The target is a Peptidase A2 domain-containing protein from Micrococcales.

Target sequence: MSEDPEFQAEDLDAEEFATWFRGYAPVDWSDRRWSVAIFGGLANEEPTEKVGIVNLLLDNGADPSVVSEGDNINVLHVLFSGLADEHDFELEAPLLRRLLDGGADINLRSPRFGYPLEALSWMAATDDDLQPFYDVVFARPDIDMSAIINKHGSTLGELLTSTTRPDMTRRAEEYMERTEGRNE

Starting minibinder: PDEEILEFLLESRNSGDENPELVRRFLEENISDESEQSFIQTAFNALEKGIIDSEELFERLIRFFQ

Predicted starting complex, target first:
């Protein structure tokens, strides 16, 4: 069994993880093995365990602004991945809010995976499934809807309104309209 | 079904005679899951709007069904 915190956070249920983690706490969050543990928790395929483990890590000082080496992804890229049955979007929405409030960059570009909201747009989940995540994401004041997402010059706003999801389209359009008067 | 879909996608890409409309029809006939349909509809709409090209479409479809 691996002692790697990221693997343990992905593999264990929340009670097992808490017991295992207690043996190491307090941890040095500057140690990369610990700083990336939150990615493992977010990749846990059981929503209740995912939320429990990630909240435990955050309660103990994990930094949600952490960025992976290699792919330049953050916690939002990881949360906006996986199959629909690996999510409970209602249960996970408060965690999404906590990650954003804690400093996860909604505009961080990965060369391979794009912006976090590109990852959201590509999720295999219905418009109805995604409503709790829309409530959190589109409340953010700092989405860069003009970000260029491909070599053709398409913008993030164009992608979000091209998804055949009427509610994602409506929320993105309303967002751009209410931020249109800003000079930045 | 996923294995059959993946084989179809790989054959379509490898033949060099990519026809997105035939691929769309095949996927729509072979996928009933609403979440998977949402992904597929997003991909083909993005192609139609010029957000992605055919190469990126096939890359995303193959990755999804692996």
């Amino acid at each position: 069994m691996s002692e790697d915190p990221e693997f343990q956070a992905e593999d264990l249920d929340a009670e097992e993880f808490a017991t295992w983690f207690r043996g190491y706490a307090p941890v040095d969050w500057s140690d990369r093995r610990w700083s990336v543990a939150i990615f493992g928790g977010l990749a846990n395929e059981e929503p209740t365990e995912k939320v429990g483990i990630v909240n435990l890590l955050l309660d103990n000082g994990a930094d949600p602004s952490v960025v992976s080496e290699g792919d330049n992804i953050n916690v939002l890229h990881v949360l906006f991945s996986g199959l629909a049955d690996e999510h409970d979007f209602e249960l996970e929405a408060p965690l999404l809010r906590r990650l954003l409030d804690g400093g996860a960059d909604i505009n961080l570009r990965s060369p391979r995976f794009g912006y976090p909201l590109e990852a959201l747009s590509w999720m295999a989940a219905t418009d109805d499934d995604l409503q709790p995540f829309y409530d959190v994401v589109f409340a953010r004041p700092d989405i860069d809807m003009s970000a260029i997402i491909n070599k053709h010059g398409s913008t993030l706003g164009e992608l979000l309104t091209s998804t055949t999801r009427p509610d994602m389209t409506r929320r993105a359009e309303e967002y751009m309209e209410r931020t249109e008067g800003r000079n930045e | 079904p996923d294995e059959e879909i993946l084989e179809f996608l790989l054959e379509s890409r490898n033949s060099g005679d990519e026809n997105p409309e035939l691929v769309r029809r095949f996927l729509e006939e072979n996928i009933s899951d609403e979440s998977e349909q949402s992904f597929i509809q997003t991909a083909f709409n993005a192609l139609e709007k010029g957000i992605i090209d055919s190469e990126e479409l096939f890359e995303r479809l193959i990755r999804f069904f692996q």

Every structure here, and every gain, loss or tie in binding, is a computational estimate rather than a measurement.

The modeled complex suggests that p.Thr42Asn greatly tightens binding over the starting design. In the binder's third helix, Thr42 rests against the target's Trp122. Asn42 instead hydrogen-bonds to the backbone of target Ser121 and Thr164 and contacts Thr163. Its amide can both donate and accept hydrogen bonds, which probably suits this exposed backbone. This variant becomes the running best.

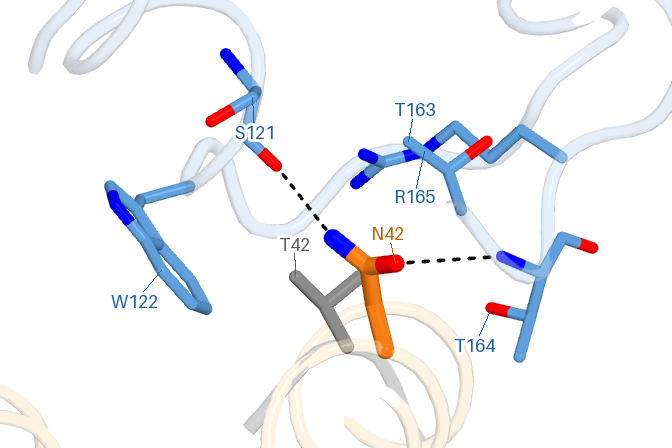
Binder p.Thr42Asn near target Ser121, Trp122 and Thr164, with the old side chain gray, the new one orange and target residues blue. Each close-up shows one of several predicted models, with close polar atoms joined by dashes; the text counts only contacts that most of the models share.

For p.Gln41Glu, the predicted binding call is essentially unchanged from the running best. Glutamine and glutamate both just graze the target's Thr164, so the added charge seems to have little to act on. Gln41 stays.

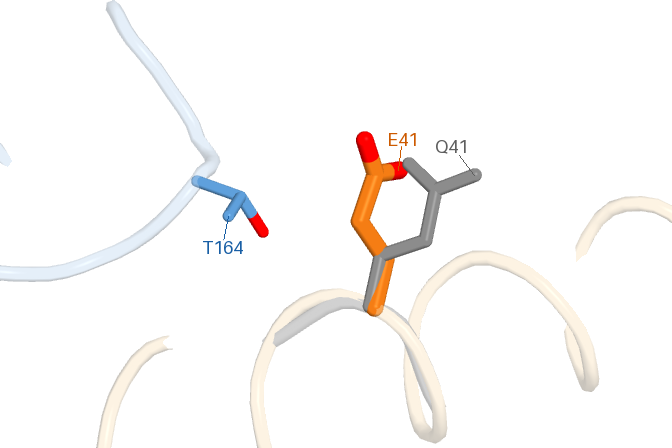
Binder p.Gln41Glu beside target Thr164.

Here's what p.Ser35Asp/p.Lys49Tyr does in the model: it lowers affinity sharply. Binder Ser35 hardly meets the target, whereas Asp35 presses against target Ala84, Ala124 and Ala125 and brings its negative charge close to Asp129. Tyr49 touches target Ser162, as the lysine did. Repulsion is a plausible culprit, though the substitutions aren't separated. Neither is kept.

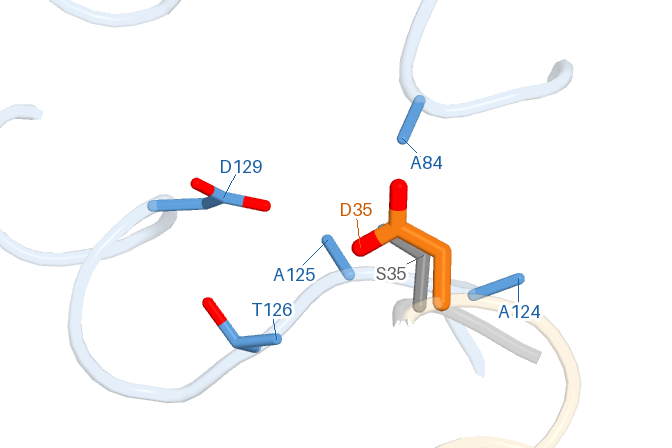
Binder p.Ser35Asp among target Ala84, Ala124, Ala125 and Asp129.

Modeling suggests that p.Asn45Ser/p.Ile51Leu loosens binding considerably. The shorter Ser45 loses asparagine's hydrogen bond to the backbone of target Ser162. In the binder loop following the third helix, Leu51 still engages target Asn150 and Leu159, but gives up a backbone hydrogen bond to Ser154 and contact with Glu158 and Ser162. Either loss could matter, and the pair is dropped.

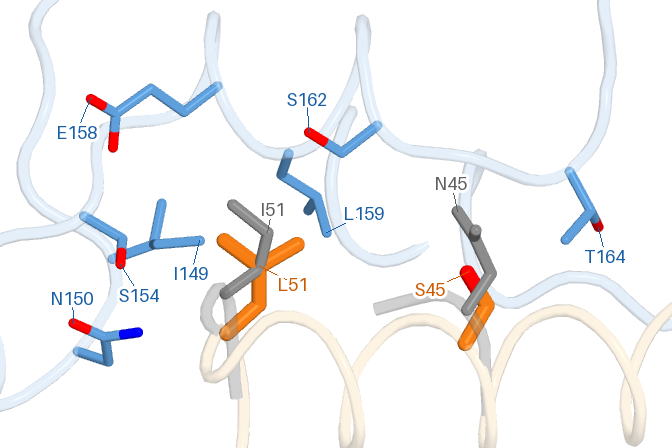
Binder p.Asn45Ser/p.Ile51Leu with target Asn150, Ser154, Leu159 and Ser162.

With p.Ser35Gly/p.Ala46Val, predicted binding comes out about level with the running best. Gly35 remains peripheral. Val46 reaches target Trp122, Leu159 and Ser162, where alanine only brushed the tryptophan. That extra packing brings no net gain, perhaps because glycine destabilizes the helix or because binder Asn42 loses its bond to target Ser121. The running best stands.

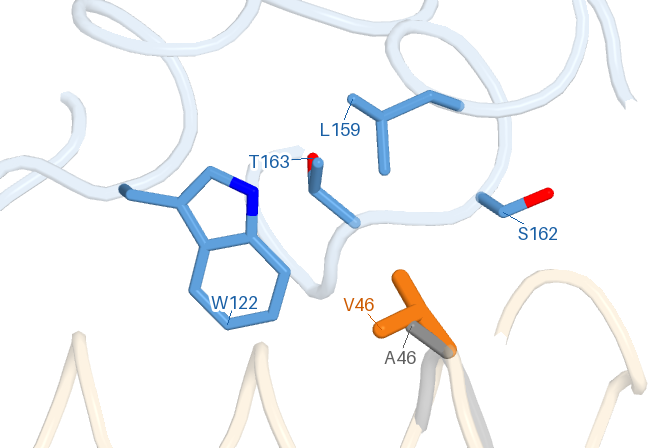
Binder p.Ala46Val facing target Trp122, Leu159 and Ser162.

The model's verdict on p.Ser38Arg is a steep drop in affinity. The small hydroxyl of binder Ser38 hydrogen-bonds to the backbone of target Ala125. Arginine trades that bond for contact with Thr126, and binder Glu34 loses its own hold on that threonine. The spot probably favors a short hydrogen-bond donor, so serine stays.

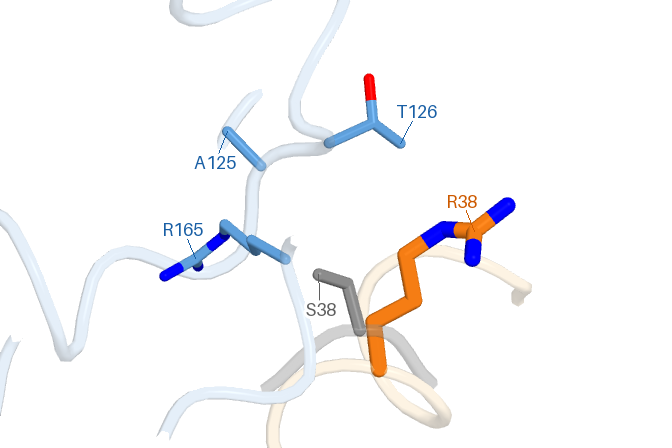
Binder p.Ser38Arg near target Ala125, Thr126 and Arg165.

The modeled complex suggests that p.Asn45Gln/p.Asp53Met weakens binding. Gln45 keeps the hydrogen bond to the backbone of target Ser162 and adds one to that of Thr163. In the binder's loop, Met53 still touches target His152 but cannot reproduce aspartate's hydrogen bond to it. That loss may outweigh the gain, though neither substitution is tested alone. Both are set aside.

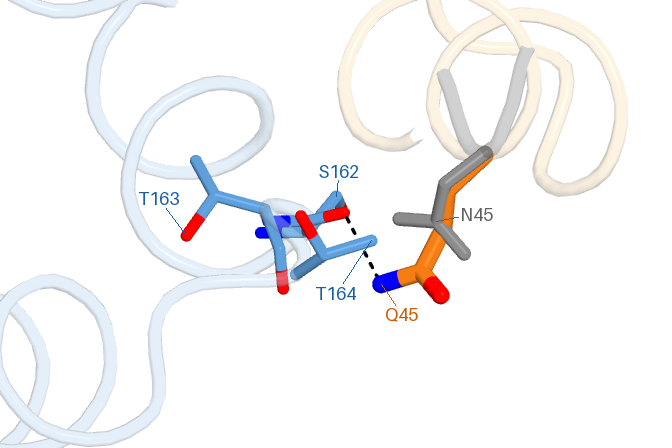
Binder p.Asn45Gln alongside target Ser162, Thr163 and Thr164.

For p.Glu34Ile/p.Ile51Phe, the computed call is roughly a tie. Ile34 leans on target Thr126 just as glutamate did. Phe51 preserves the backbone bond to target Asn150 and the contacts with Glu158, Leu159 and Ser162, though it now touches Ser154 without a hydrogen bond. There appears to be room for a ring, but neither substitution is carried forward.

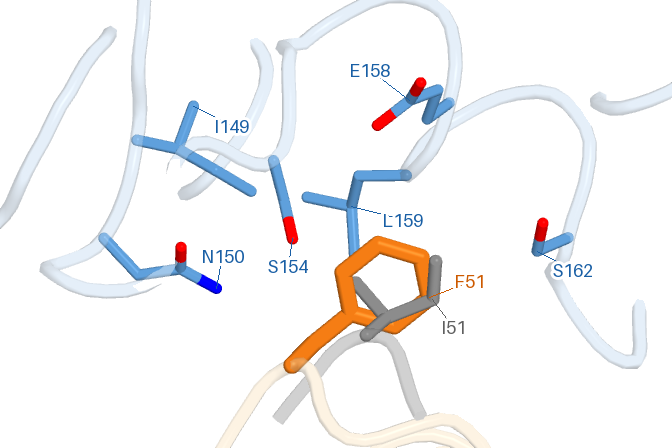
Binder p.Ile51Phe among target Asn150, Ser154, Glu158, Leu159 and Ser162.

Here's what p.Ser38Asp/p.Lys49Ser is predicted to do: it cuts affinity substantially. Asp38 forms a salt bridge with target Arg165 but loses the bond to the Ala125 backbone, while Ser49 largely withdraws from target Ser162. The shorter side chain at 49 may contribute, but aspartate and arginine at 38 both forfeit the same bond, which hints at its importance. The variant is discarded.

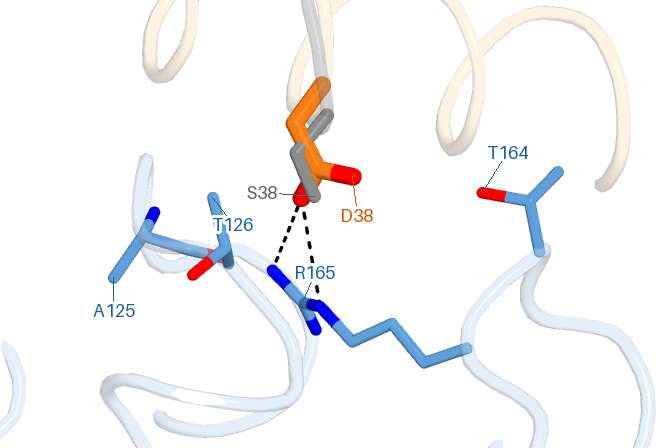
Binder p.Ser38Asp near target Ala125 and Arg165.

The model suggests that p.Gln41Thr/p.Asp53Glu makes binding much weaker. Thr41 sits more closely against target Thr164, and Glu53 keeps a hydrogen bond to target His152 while adding a salt bridge to Lys151. Those contacts don't explain the result. One possible clue is that nearby binder Ile51 loses its interactions with target Ser154, Glu158 and Ser162. Neither substitution is retained.

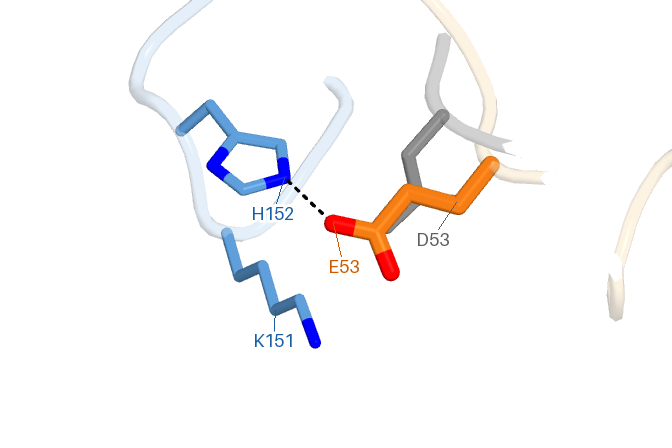
Binder p.Asp53Glu beside target Lys151 and His152.

With p.Ala46Tyr/p.Arg60His, predicted binding improves on the running best. Where alanine hardly reached the target, Tyr46 nestles against Trp122, Leu159, Ser162 and Thr163 and hydrogen-bonds to the Leu159 backbone. In the binder's fourth helix, His60 maintains contact with target Trp122 but gives up arginine's salt bridge to Glu118. Binder Ile51 also sheds some contacts. Tyrosine's ring and hydroxyl, a combination valine lacks, offer a plausible explanation, but the credit belongs to the pair. Both join the running best.

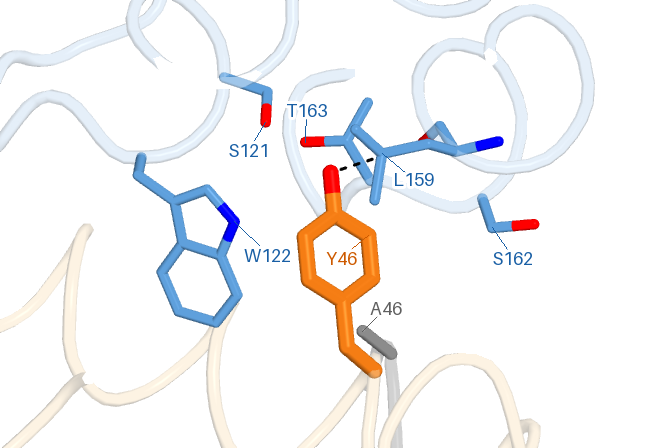
Binder p.Ala46Tyr with target Trp122, Leu159, Ser162 and Thr163.

As for p.Phe58Met/p.Phe64Leu, it raises the modeled affinity. Both positions lie in the binder's fourth helix. Residue 58 has no lasting contact with the target before or after, and Leu64 only skims target Ala124, where phenylalanine lay against both Leu83 and Ala124. Binder Ile51 regains contact with target Leu159, but Asn42 loses hydrogen bonds, so the contacts offer no clear explanation. This variant becomes the running best.

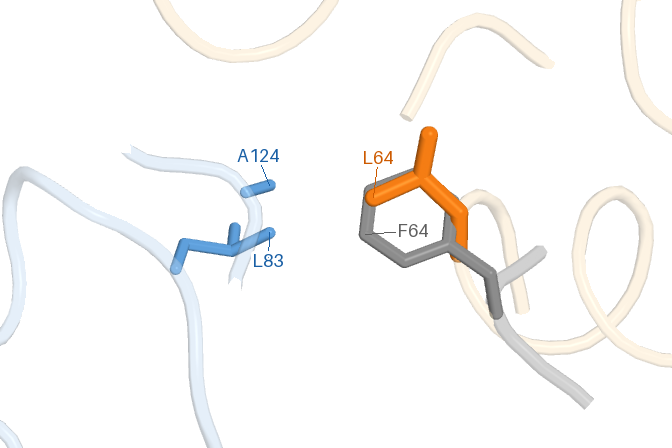
Binder p.Phe64Leu near target Leu83 and Ala124.

The modeled complex suggests that p.Ser54Val leaves binding about where it is. Neither side chain, at the start of the binder's fourth helix, engages the target consistently, which likely explains the indifference. Ser54 stays.

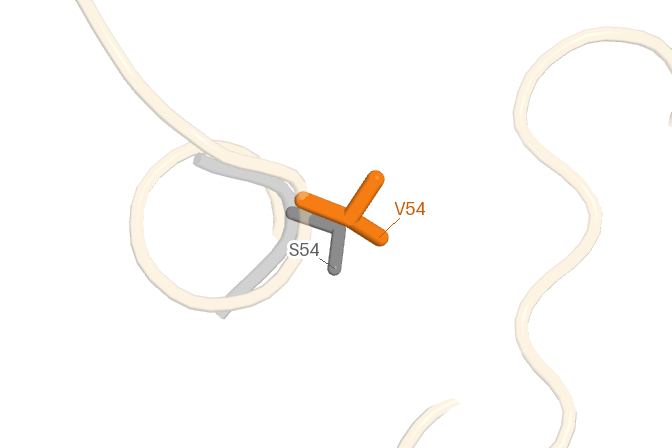
Binder p.Ser54Val, with no target residue close enough to draw.

For p.Gln41Glu/p.Asn45Ser, the predicted call is little changed. Residue 41 again only grazes target Thr164. Ser45 loses its close fit against that threonine, but this time holds the hydrogen bond to the backbone of target Ser162. Serine seems tolerable when that bond survives. The running best is unchanged.

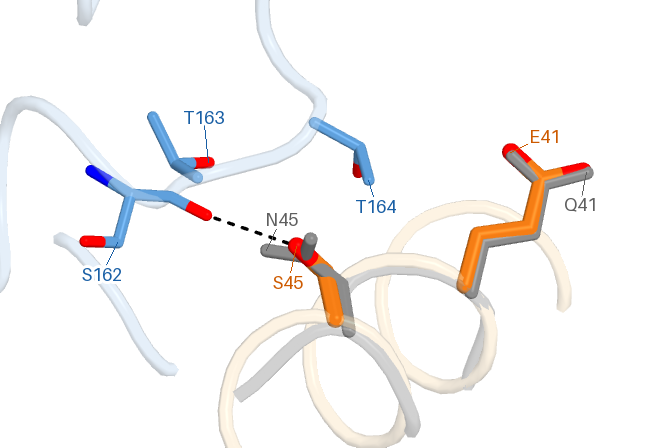
Binder p.Gln41Glu/p.Asn45Ser beside target Ser162, Thr163 and Thr164.

Here's what p.Asn45Ser/p.Leu64Val does in the prediction: it lowers affinity. Ser45 now fails to bond to the backbone of target Ser162. The smaller Val64 skims target Trp122 in place of Ala124, and binder Ile51 loses contact with target Leu159. Across the serine variants, weaker predicted binding accompanies loss of the Ser162 bond from position 45, although the partner substitutions could be responsible. This pair is not kept.

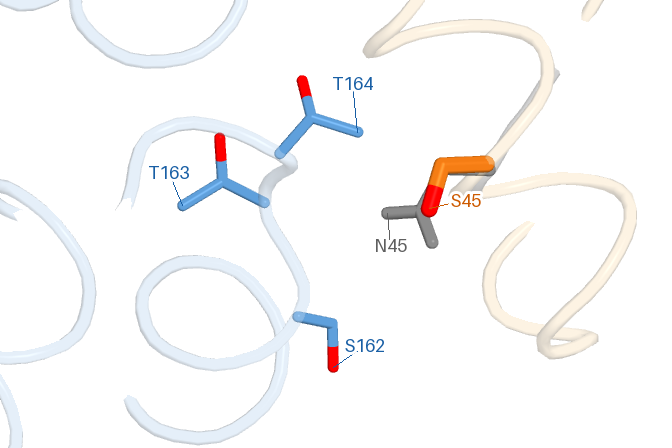
Binder p.Asn45Ser near target Ser162, Thr163 and Thr164.

The best design overall carries p.Thr42Asn/p.Ala46Tyr/p.Phe58Met/p.Arg60His/p.Phe64Leu. It is predicted to bind far better than the starting design, with a confidently modeled interface.

Final minibinder: PDEEILEFLLESRNSGDENPELVRRFLEENISDESEQSFIQNAFNYLEKGIIDSEELMEHLIRLFQ

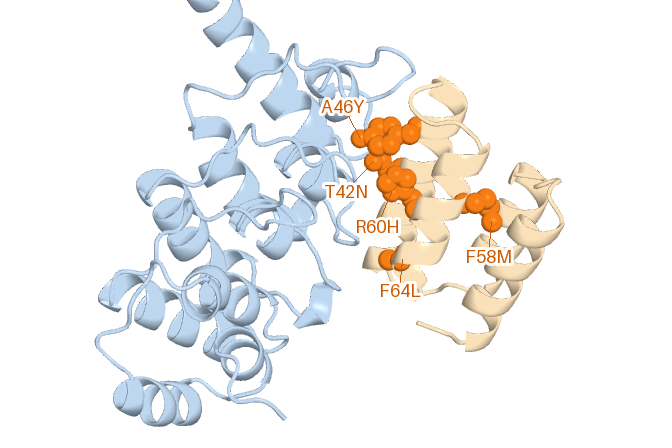
The final complex, with the target pale blue, the binder pale orange and side chains that differ from the start as orange spheres.

The predictions favor a binder that surrounds the target's Trp122 while hydrogen-bonding to the backbone nearby. Binder Phe39, Ala43, Tyr46, Ile52 and His60 cover the tryptophan, and the tyrosine, adopted together with His60, also reaches target Leu159. Small polar side chains appear to suit the neighboring loops: binder Ser38 for target Ala125, Asn42 for Thr164 and Asn45 for Ser162. Asn42 has the clearest support, since it brings a large predicted gain on its own.

Farther along, the models favor keeping binder Lys49 beside target Ser162, isoleucine or possibly phenylalanine at 51 by target Asn150 and Leu159, and Asp53 facing target Lys151 and His152. Met58 and Leu64 help as a pair, for unclear reasons. The predictions argue against a long or charged replacement for binder Ser38 and, more tentatively, against an acid at 35 near target Asp129. A new salt bridge is no guarantee of better predicted binding here, especially when it comes at the cost of a hydrogen bond to the target's backbone.